Mutating a nanobody against a hemerythrin-like protein from Pseudoalteromonas

The binder covers a patch of helices and an adjoining loop on its target, a hemerythrin-like domain-containing protein from Pseudoalteromonas. Much of this surface is hydrophobic, with polar and positively charged side chains among the oily ones. All structures and binding effects here come from computer modelling, not measurement.

Target sequence: MSNLITVYFEADHKRLDSLYLAFKHSFKEGNIKQAKAYFIAYKEGIEKHIVWEESVLFPFFEQQTGMLHGPTRVMTMEHQQVYRLNDAILACLEQQESSAAFELELEELLAGHNHKEENILYPMIDNNSNESQKAKLLLDIASLTNKP

Starting nanobody: DVQLVESGGGLVNPGGSLRLSCAASGRTVSTYGMGWFRQAPGKEREFVVAIYRNGNTNDAVSLEGRFTISRDNAKNTVYLQINSLRPEDTAVYYCASTSGEEDGFLIEEDEYDYWGQGTLVTVSS

The predicted pose of the binder on its target:
């Protein structure tokens, strides 16, 4: 059995982490316009990533394992905090107010969140799916994004 | 009431193997999340491995796959198989069970409400 789901979603986490770090770096250098652009790119990317998980990946896991109130419920609750913090940070950036406290909270949340997905949940999905099912999951996700 | 009793600890040589048992009463081991934790001298108790109600397992990455959880529903018992024992595996090993029908990730102590008294594993230096 491949680790296709883990590899695919970890790669997307790394892409999003790079956008967030670009935001932090630009902000530290005083390039506020560029920092805001990187944050918006990060925010749009992670919120699309969340839609992929909640619309396709998590329902599949729940169907395959019968675990309706386990790992995916925890992740879904944490996703609500990600949305809240993303909105709060963007609002601070638009109003030229400090977002440092929200940034710290988001960074701590995402570190624990991504660790649980990458080391536990995504491997569980790979272990509860055959290769045909993995391919279909990725095709369904592509359908959501209308990727070129 | 729920009671968990660990057994099988003892003194073992490095490189050896050991199987710990956790006999449960007052509940059926297959209907709750079950886990093993350990506490080495002078350290905080740490996650080792867990088994979910559906039979999936999760083990601590730092233990390099040397620890395996299993269960025997007929005996209402959970096991911890420890392979390639090292001196740093010396610890008191605890069996634990969740309180409800819902499982989180089963890696945190606060997800478990019932705990055994532990069994000591000593790996000679």
């Amino acid at each position: 059995m491949s680790n296709l789901i883990t590899v695919y979603f970890e790669a997307d986490h790394k892409r999003l982490d790079s956008l967030y770090l670009a935001f932090k770096h630009s902000f530290k250098e005083g390039n506020i316009k560029q920092a805001k652009a990187y944050f918006i790119a990060y925010k749009e990317g992670i919120e699309k990533h969340i839609v992929w998980e909640e619309s396709v990946l998590f329902p599949f896991f729940e169907q395959q394992t019968g675990m309706l109130h386990g790992p995916t419920r925890v992740m879904t609750m944490e996703h609500q905090q990600v949305y809240r913090l993303n909105d709060a940070i963007l609002a601070c950036l638009e109003q030229q107010e400090s977002s440092a406290a929200f940034e710290l909270e988001l960074e701590e949340l995402l570190a624990g969140h991504n660790h649980k997905e990458e080391n536990i949940l995504y491997p569980m999905i790979d272990n509860n799916s055959n290769e045909s099912q993995k391919a279909k999951l990725l095709l369904d996700i592509a359908s959501l994004t209308n990727k070129p | 009431d729920v009671q968990l009793v660990e057994s099988g600890g003892g003194l073992v040589n490095p490189g050896g193997s050991l199987r710990l048992s956790c006999a449960a009463s007052g509940r059926t081991v297959s209907t709750y999340g079950m886990g093993w934790f350990r506490q080495a001298p002078g350290k905080e108790r740490e996650f080792v491995v867990a088994i979910y109600r559906n039979g999936n397992t999760n083990d601590a990455v730092s233990l390099e796959g040397r620890f395996t959880i299993s269960r025997d529903n007929a005996k209402n018992t959970v096991y911890l198989q420890i392979n390639s024992l090292r001196p740093e595996d010396t610890a008191v090993y605890y069996c634990a069970s969740t309180s409800g029908e819902e499982d989180g990730f089963l890696i945190e102590e606060d997800e478990y409400d019932y705990w055994g008294q532990g069994t000591l594993v000593t790996v000679s230096s």

Residues are numbered sequentially along each chain, not by an antibody scheme. The nanobody starts out touching the target through two of its binding loops, CDR2 and CDR3. Each step mutates the best design so far and is compared with it.

1. Suppose someone swaps in Tyr52Val: is that an upgrade for binding? No, it is predicted to be a large downgrade. The binder's Tyr52, in CDR2, rests against target Met67 and Met124, whereas the valine variant has no reliable placement on the target. Methionine packs well against aromatic rings, and a short, branched valine probably cannot span these two. Tyr52 stays.

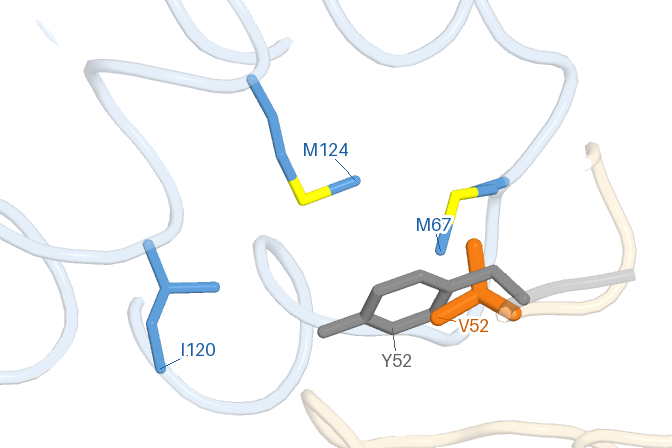
Tyr52Val laid onto the earlier pose near target Met67, Ile120 and Met124, with the old side chain gray, the new one orange and the target blue. The close-ups each come from a single predicted structure, whose polar contacts are dashed; the discussion ignores those that don't recur across predictions.

2. Assuming the Asn54Gln variant were built, would it beat the best design so far at binding? Probably not; it is predicted to fall far short. In CDR2, Asn54 hydrogen-bonds to the backbone of target Thr65 and touches Met67. With glutamine, the model finds no convincing complex. One extra carbon may put the amide out of register in this particular setting, and the mutation is set aside.

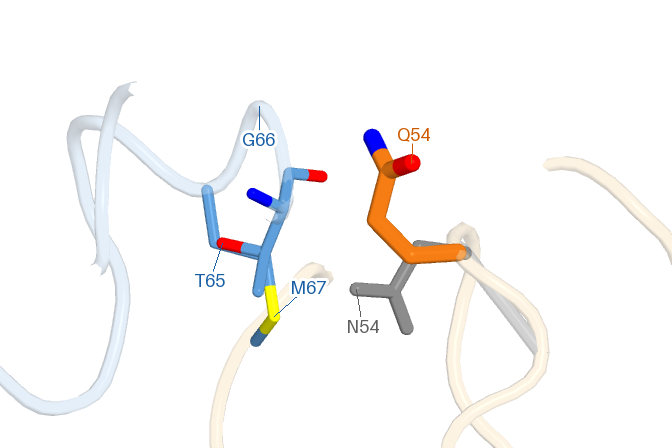
Asn54Gln laid onto the earlier pose, beside target Thr65, Gly66 and Met67.

3. Does the Phe105Leu variant retain, exceed or fall short of the binding of the best design so far? It falls far short in the prediction. Phe105, in CDR3, sits among target Pro71, Val74, Met75, Lys116, Ile120 and Leu121, and the leucine variant cannot be positioned with confidence. Leucine is also hydrophobic, so the pocket seems to need the size and flat shape of the ring. Phe105 is kept.

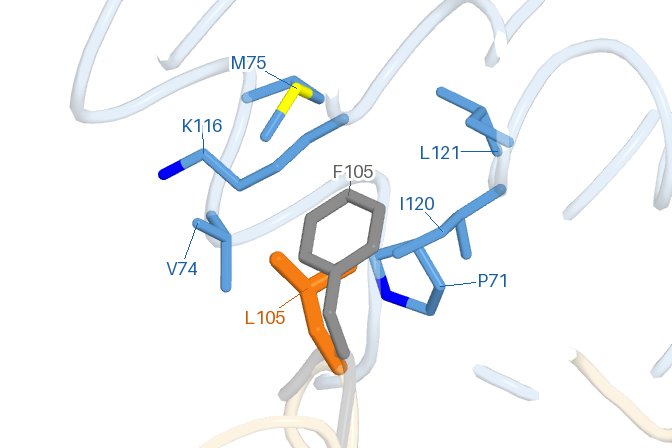
Phe105Leu among target Pro71, Val74, Met75, Lys116, Ile120 and Leu121.

4. Do Gly33Ser, Asn54Gln and Thr57Ile together hurt or help binding? They help, according to the model. Position 33, in CDR1, has no consistent target contact before or after. In CDR2, Gln54 keeps target Met67 but loses the hydrogen bond to Thr65, while Ile57 grazes Met124, where threonine had no steady contact. Elsewhere, the binder's Tyr52 gains target Pro71, and its Glu102 forms a salt bridge with target Arg73, suggesting a subtly different seating. Since Asn54Gln alone fared badly, its effect seems to depend on context. No single mutation can take the credit, and all three are carried forward.

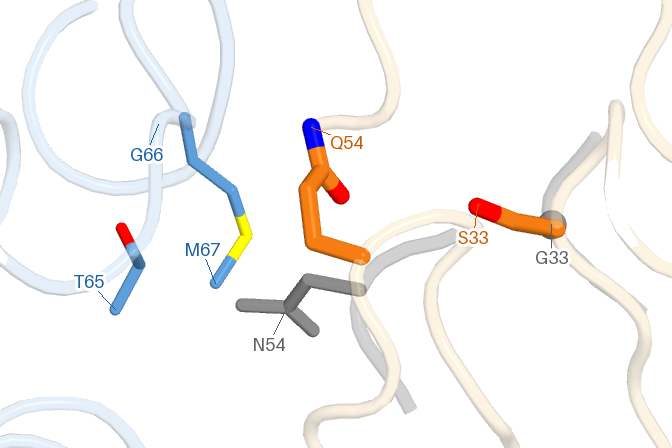
Asn54Gln and Gly33Ser, shown with target Thr65, Gly66 and Met67.

5. Would the Glu102Asp variant bind more weakly than the best design so far, or more strongly? More strongly, the model predicts. Glu102, in CDR3, lies against target His69 and Arg73 and forms a salt bridge with the arginine. Aspartate keeps the bridge without that packing. The contacts alone do not explain the gain, though a shorter acid may give up less flexibility to hold the same charge pair. Asp102 is adopted.

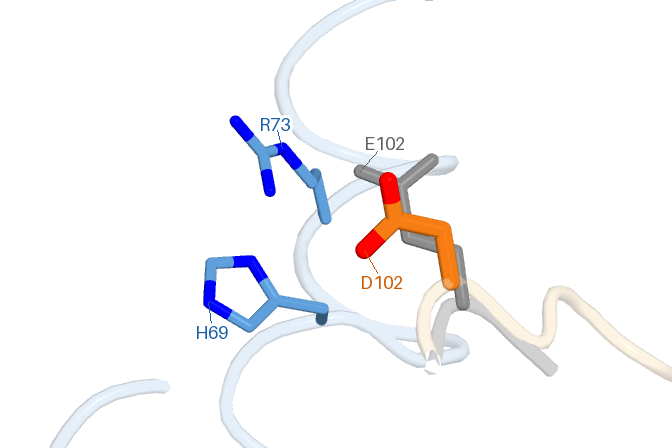
Glu102Asp next to target His69 and Arg73.

6. If Glu101Ile, Asp103Ser and Gly104Leu are swapped in, is that an upgrade for binding? No, the computed result is a steep downgrade. In this stretch of CDR3, Glu101 brushes target His69, Asp103 makes backbone-to-backbone hydrogen bonds with His69 and Gly70, and Gly104 lightly touches Gly70, Pro71 and Val74. The variant has no dependable binding position. Leucine may crowd the close approach that glycine allows, but the three effects cannot be separated. None is kept.

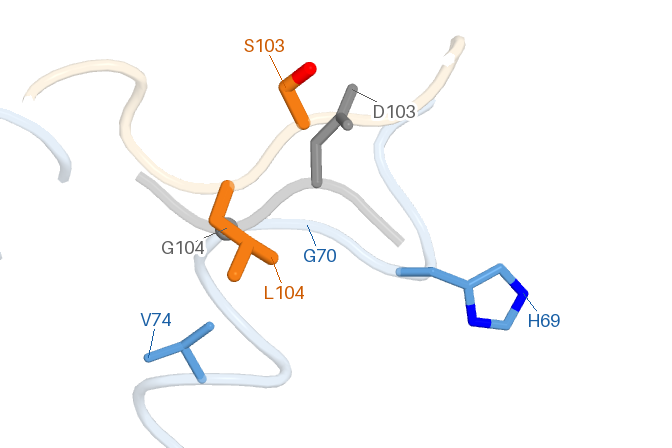
Gly104Leu and Asp103Ser near target His69, Gly70 and Val74.

7. Were the Ile107Val variant built, would it beat the best design so far at binding? Probably not; the model puts it well behind. Ile107, in CDR3, now leans on target Lys116, whose long carbon chain offers a nonpolar surface. With valine, no trustworthy complex emerges. That is a big effect for one methyl group, and may reflect a snug fit that also steadies the loop. Isoleucine remains.

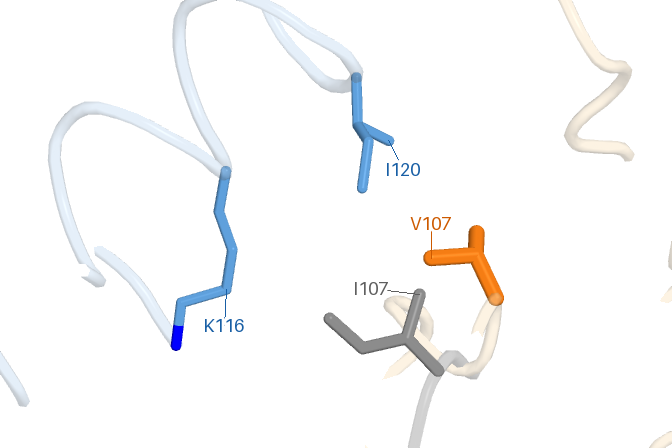
Ile107Val beside target Lys116 and Ile120.

8. Does Phe105Trp retain, exceed or fall short of the binding of the best design so far? It is expected to fall short by a wide margin. The binder's phenylalanine occupies the pocket running from target Pro71 to Leu121, while the tryptophan variant finds no secure seat. With leucine also faring badly, the likely reading is a pocket of fairly fixed shape, too tight for a double ring. The mutation is dropped.

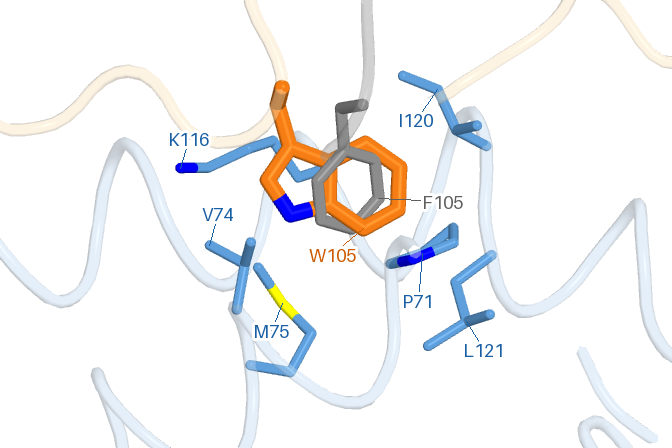
Phe105Trp amid target Pro71, Val74, Met75, Lys116, Ile120 and Leu121.

9. Does Ile107Trp hurt or help binding? It hurts badly in the model. The binder's Ile107 packs against target Lys116, and with tryptophan the whole placement becomes uncertain. Both a smaller and a much larger side chain have now lost ground, which suggests that fit matters more here than sheer hydrophobic area. Ile107 is retained.

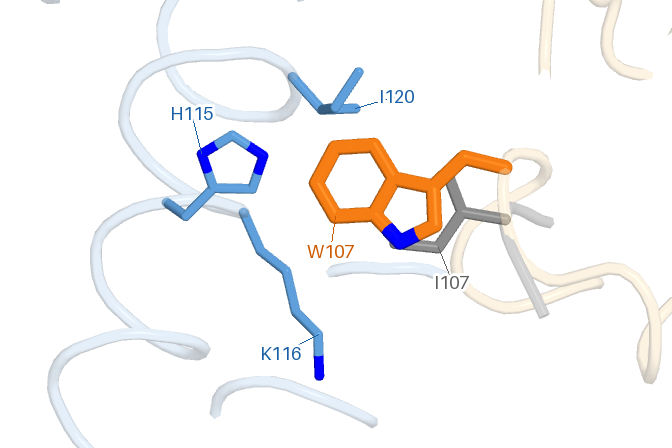
Ile107Trp near target His115, Lys116 and Ile120.

10. Would a variant with Thr31Ser, Gln54Asn and Asn58Lys bind more weakly than the best design so far, or more strongly? Much more weakly, by prediction. Thr31, in CDR1, has no steady contact, while in CDR2 Gln54 touches target Met67 and Asn58 touches Ile120. The mutated binder yields no credible arrangement. A charged lysine may sit poorly beside that isoleucine, but the other mutations could contribute too. All are discarded.

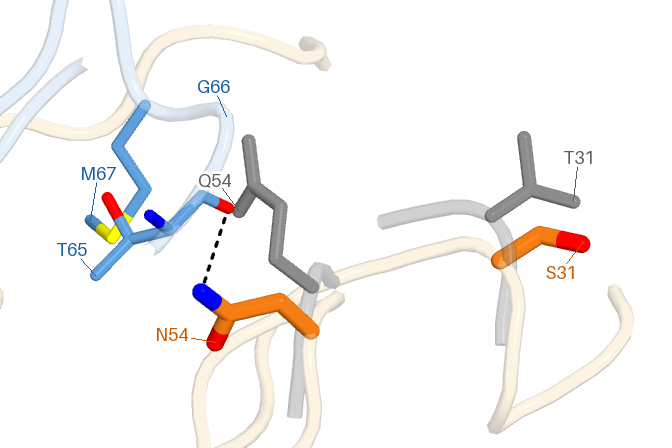
Gln54Asn and Thr31Ser, shown with target Thr65, Gly66 and Met67.

11. Suppose Tyr52Asn goes in: is that an upgrade for binding? No, it is modelled as a major downgrade. The binder's Tyr52 now touches target Met67, Pro71 and Met124, and the asparagine variant cannot be placed reliably. A small polar amide, like valine earlier, probably leaves this broad hydrophobic surface uncovered. Tyrosine stays.

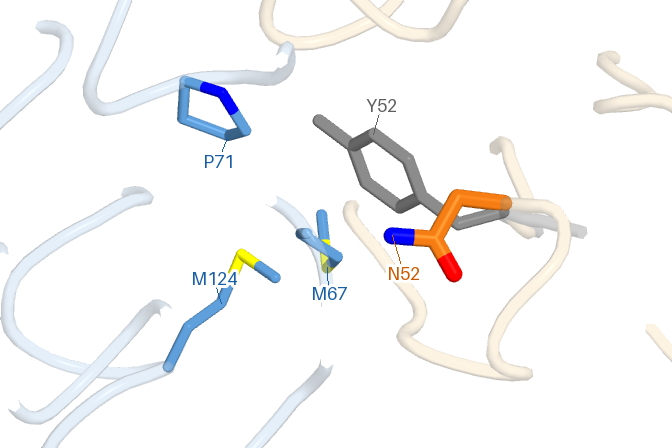
Tyr52Asn laid onto the earlier pose, near target Met67, Pro71 and Met124.

12. Assuming a variant with Tyr52His, Asn56Phe and Phe105Ser were built, would it beat the best design so far at binding? Probably not; it is predicted to trail far behind. Beforehand, the binder's Tyr52 and Phe105 fill their hydrophobic sites, and Asn56, in CDR2, touches target Met67 and Met124 and hydrogen-bonds to Asn128. Afterwards, the model settles on no clear complex. Making both aromatic anchors smaller and more polar could be enough to explain this, so little is learned about Phe56. The set is rejected.

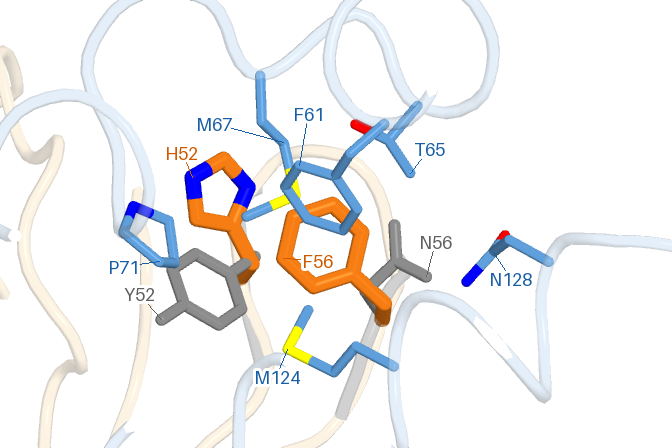
Asn56Phe and Tyr52His laid onto the earlier pose, with target Phe61, Thr65, Met67, Pro71, Met124 and Asn128.

13. With Asn58Phe, Phe105Leu and Ile107Val, does the binder retain, exceed or fall short of the binding of the best design so far? The prediction has it falling far short. The original residues cover target Ile120, the hydrophobic pocket and Lys116, respectively, and the variant has no well-defined position. Both CDR3 mutations were damaging alone, and the new ring at 58 evidently does not rescue them. Nothing is carried forward.

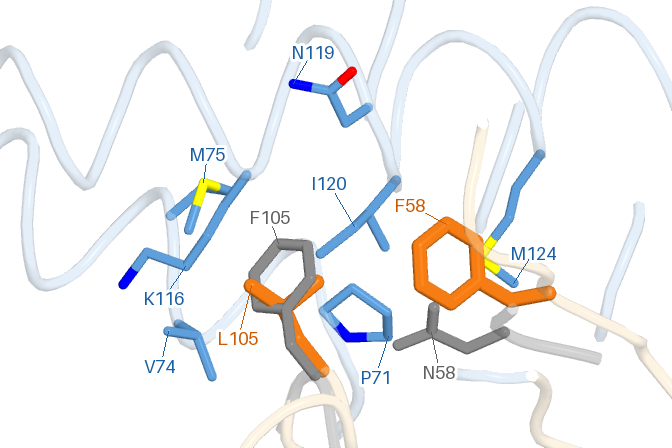
Phe105Leu and Asn58Phe with target Pro71, Val74, Met75, Lys116, Asn119, Ile120 and Met124.

14. Does Asn58Phe on its own hurt or help binding? It hurts, the model says, though less severely. The binder's residue 58 packs against target Ile120 as either asparagine or phenylalanine, so the contacts do not explain the loss. The ring gains no new partner and may simply be too bulky here. Asn58 is kept.

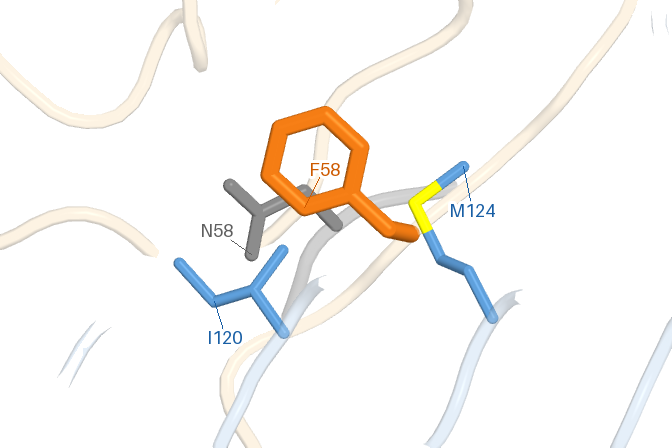
Asn58Phe beside target Ile120 and Met124.

15. Would the Asn56Ile variant bind more weakly than the best design so far, or more strongly? More strongly, by the model's estimate. The binder's Ile56 gives up the asparagine's hydrogen bond to target Asn128, keeps Met67 and Met124, and adds Thr65. Elsewhere, the binder's Asn58 leaves target Ile120 for Met124, and its Ile107 moves from target Lys116 to Ile120. A nonpolar side chain between two methionines plausibly outweighs the lost hydrogen bond. Ile56 is adopted.

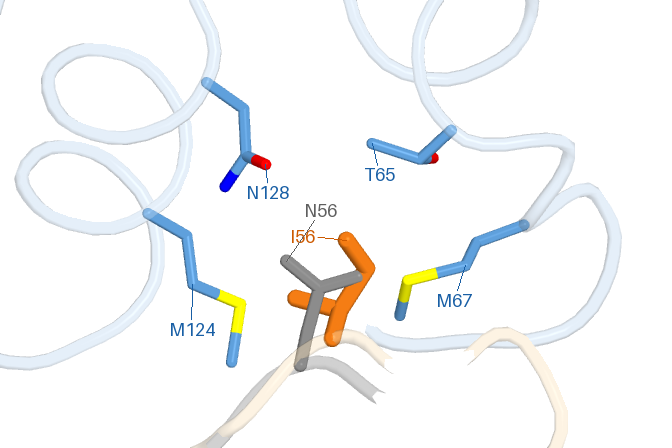
Asn56Ile among target Thr65, Met67, Met124 and Asn128.

16. Suppose someone introduces Gln54Asn, Ile56Leu and Asn58Phe: is that an upgrade for binding? No, it is a large predicted downgrade. The binder's Asn54 keeps target Met67 and regains the hydrogen bond to the Thr65 backbone. Leu56 holds Thr65 and Met124 but loses Met67, and Phe58 meets Ile120 instead of Met124. The salt bridge from binder Asp102 to target Arg73 also disappears. The restored hydrogen bond apparently cannot offset the other changes, though the blame cannot be apportioned. None is kept.

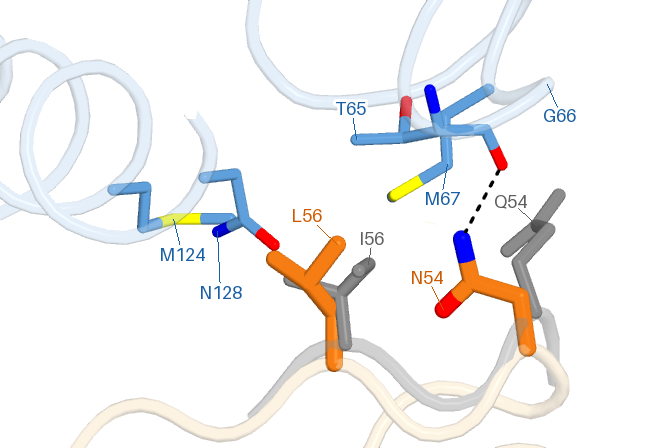
Ile56Leu and Gln54Asn near target Thr65, Gly66, Met67, Met124 and Asn128.

17. If a variant with Asn58Phe, Glu101Val and Asp103Asn were built, would it beat the best design so far at binding? Probably not; it is expected to fall a long way short. The binder's Asn58 touches target Met124, Glu101 skims His69, and Asp103 pairs its backbone with that of His69. The variant gives no convincing complex. Phe58 was already unfavorable alone, and removing two acids may weaken attraction near target Arg73 or reshape CDR3. These mutations are left out.

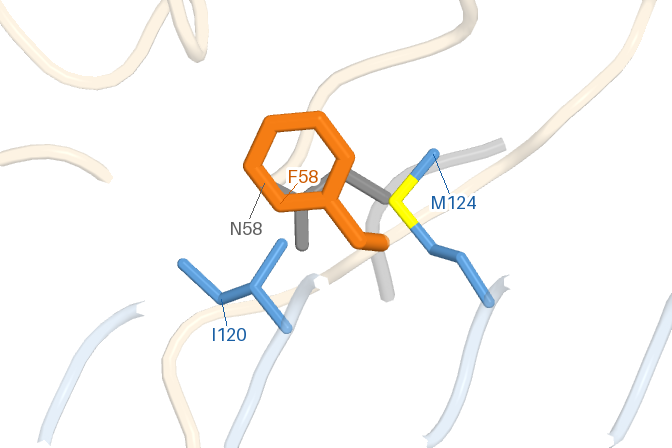
Asn58Phe shown with target Ile120 and Met124.

The best design overall is the one from step 15, carrying Gly33Ser, Asn54Gln, Asn56Ile, Thr57Ile and Glu102Asp. It is predicted to bind far better than the starting nanobody, with moderate confidence in the modelled interface.

Final nanobody: DVQLVESGGGLVNPGGSLRLSCAASGRTVSTYSMGWFRQAPGKEREFVVAIYRQGIINDAVSLEGRFTISRDNAKNTVYLQINSLRPEDTAVYYCASTSGEDDGFLIEEDEYDYWGQGTLVTVSS

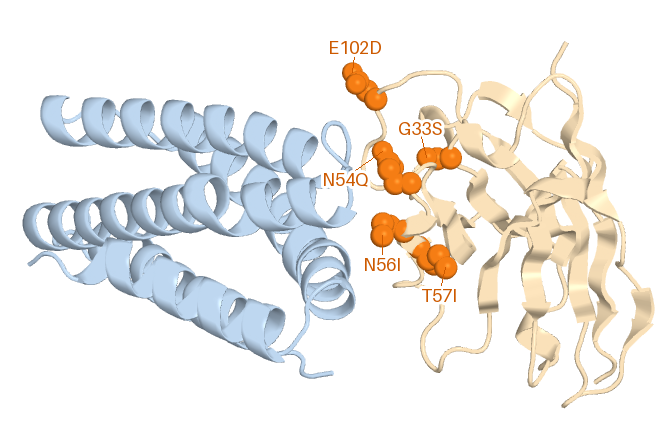
The whole final complex, with the target pale blue, the binder pale orange and the side chains that differ from the start as orange spheres.

For this target, the predictions favor closely fitted hydrophobic side chains supported by a few polar contacts. In CDR3, they favor phenylalanine at 105, in the pocket of target Pro71, Val74, Met75, Lys116, Ile120 and Leu121, and isoleucine at 107, against target Ile120, which the framework's Ala60 also touches. A short acid at 102 suits target Arg73, while the binder's backbone at 103 pairs with that of target His69.

In CDR2, they favor tyrosine at 52, across target Met67, Pro71 and Met124, isoleucine at 56, against target Thr65 and both methionines, and the modest asparagine at 58. Gln54 is supported only in the company of Ser33 and Ile57.

The predictions argue against shrinking Tyr52, resizing Phe105 or Ile107 in either direction, and putting a bulky ring at 58. Changing the binder's Glu101, Asp103 and Gly104 also looks risky, although those positions were only tested in combinations.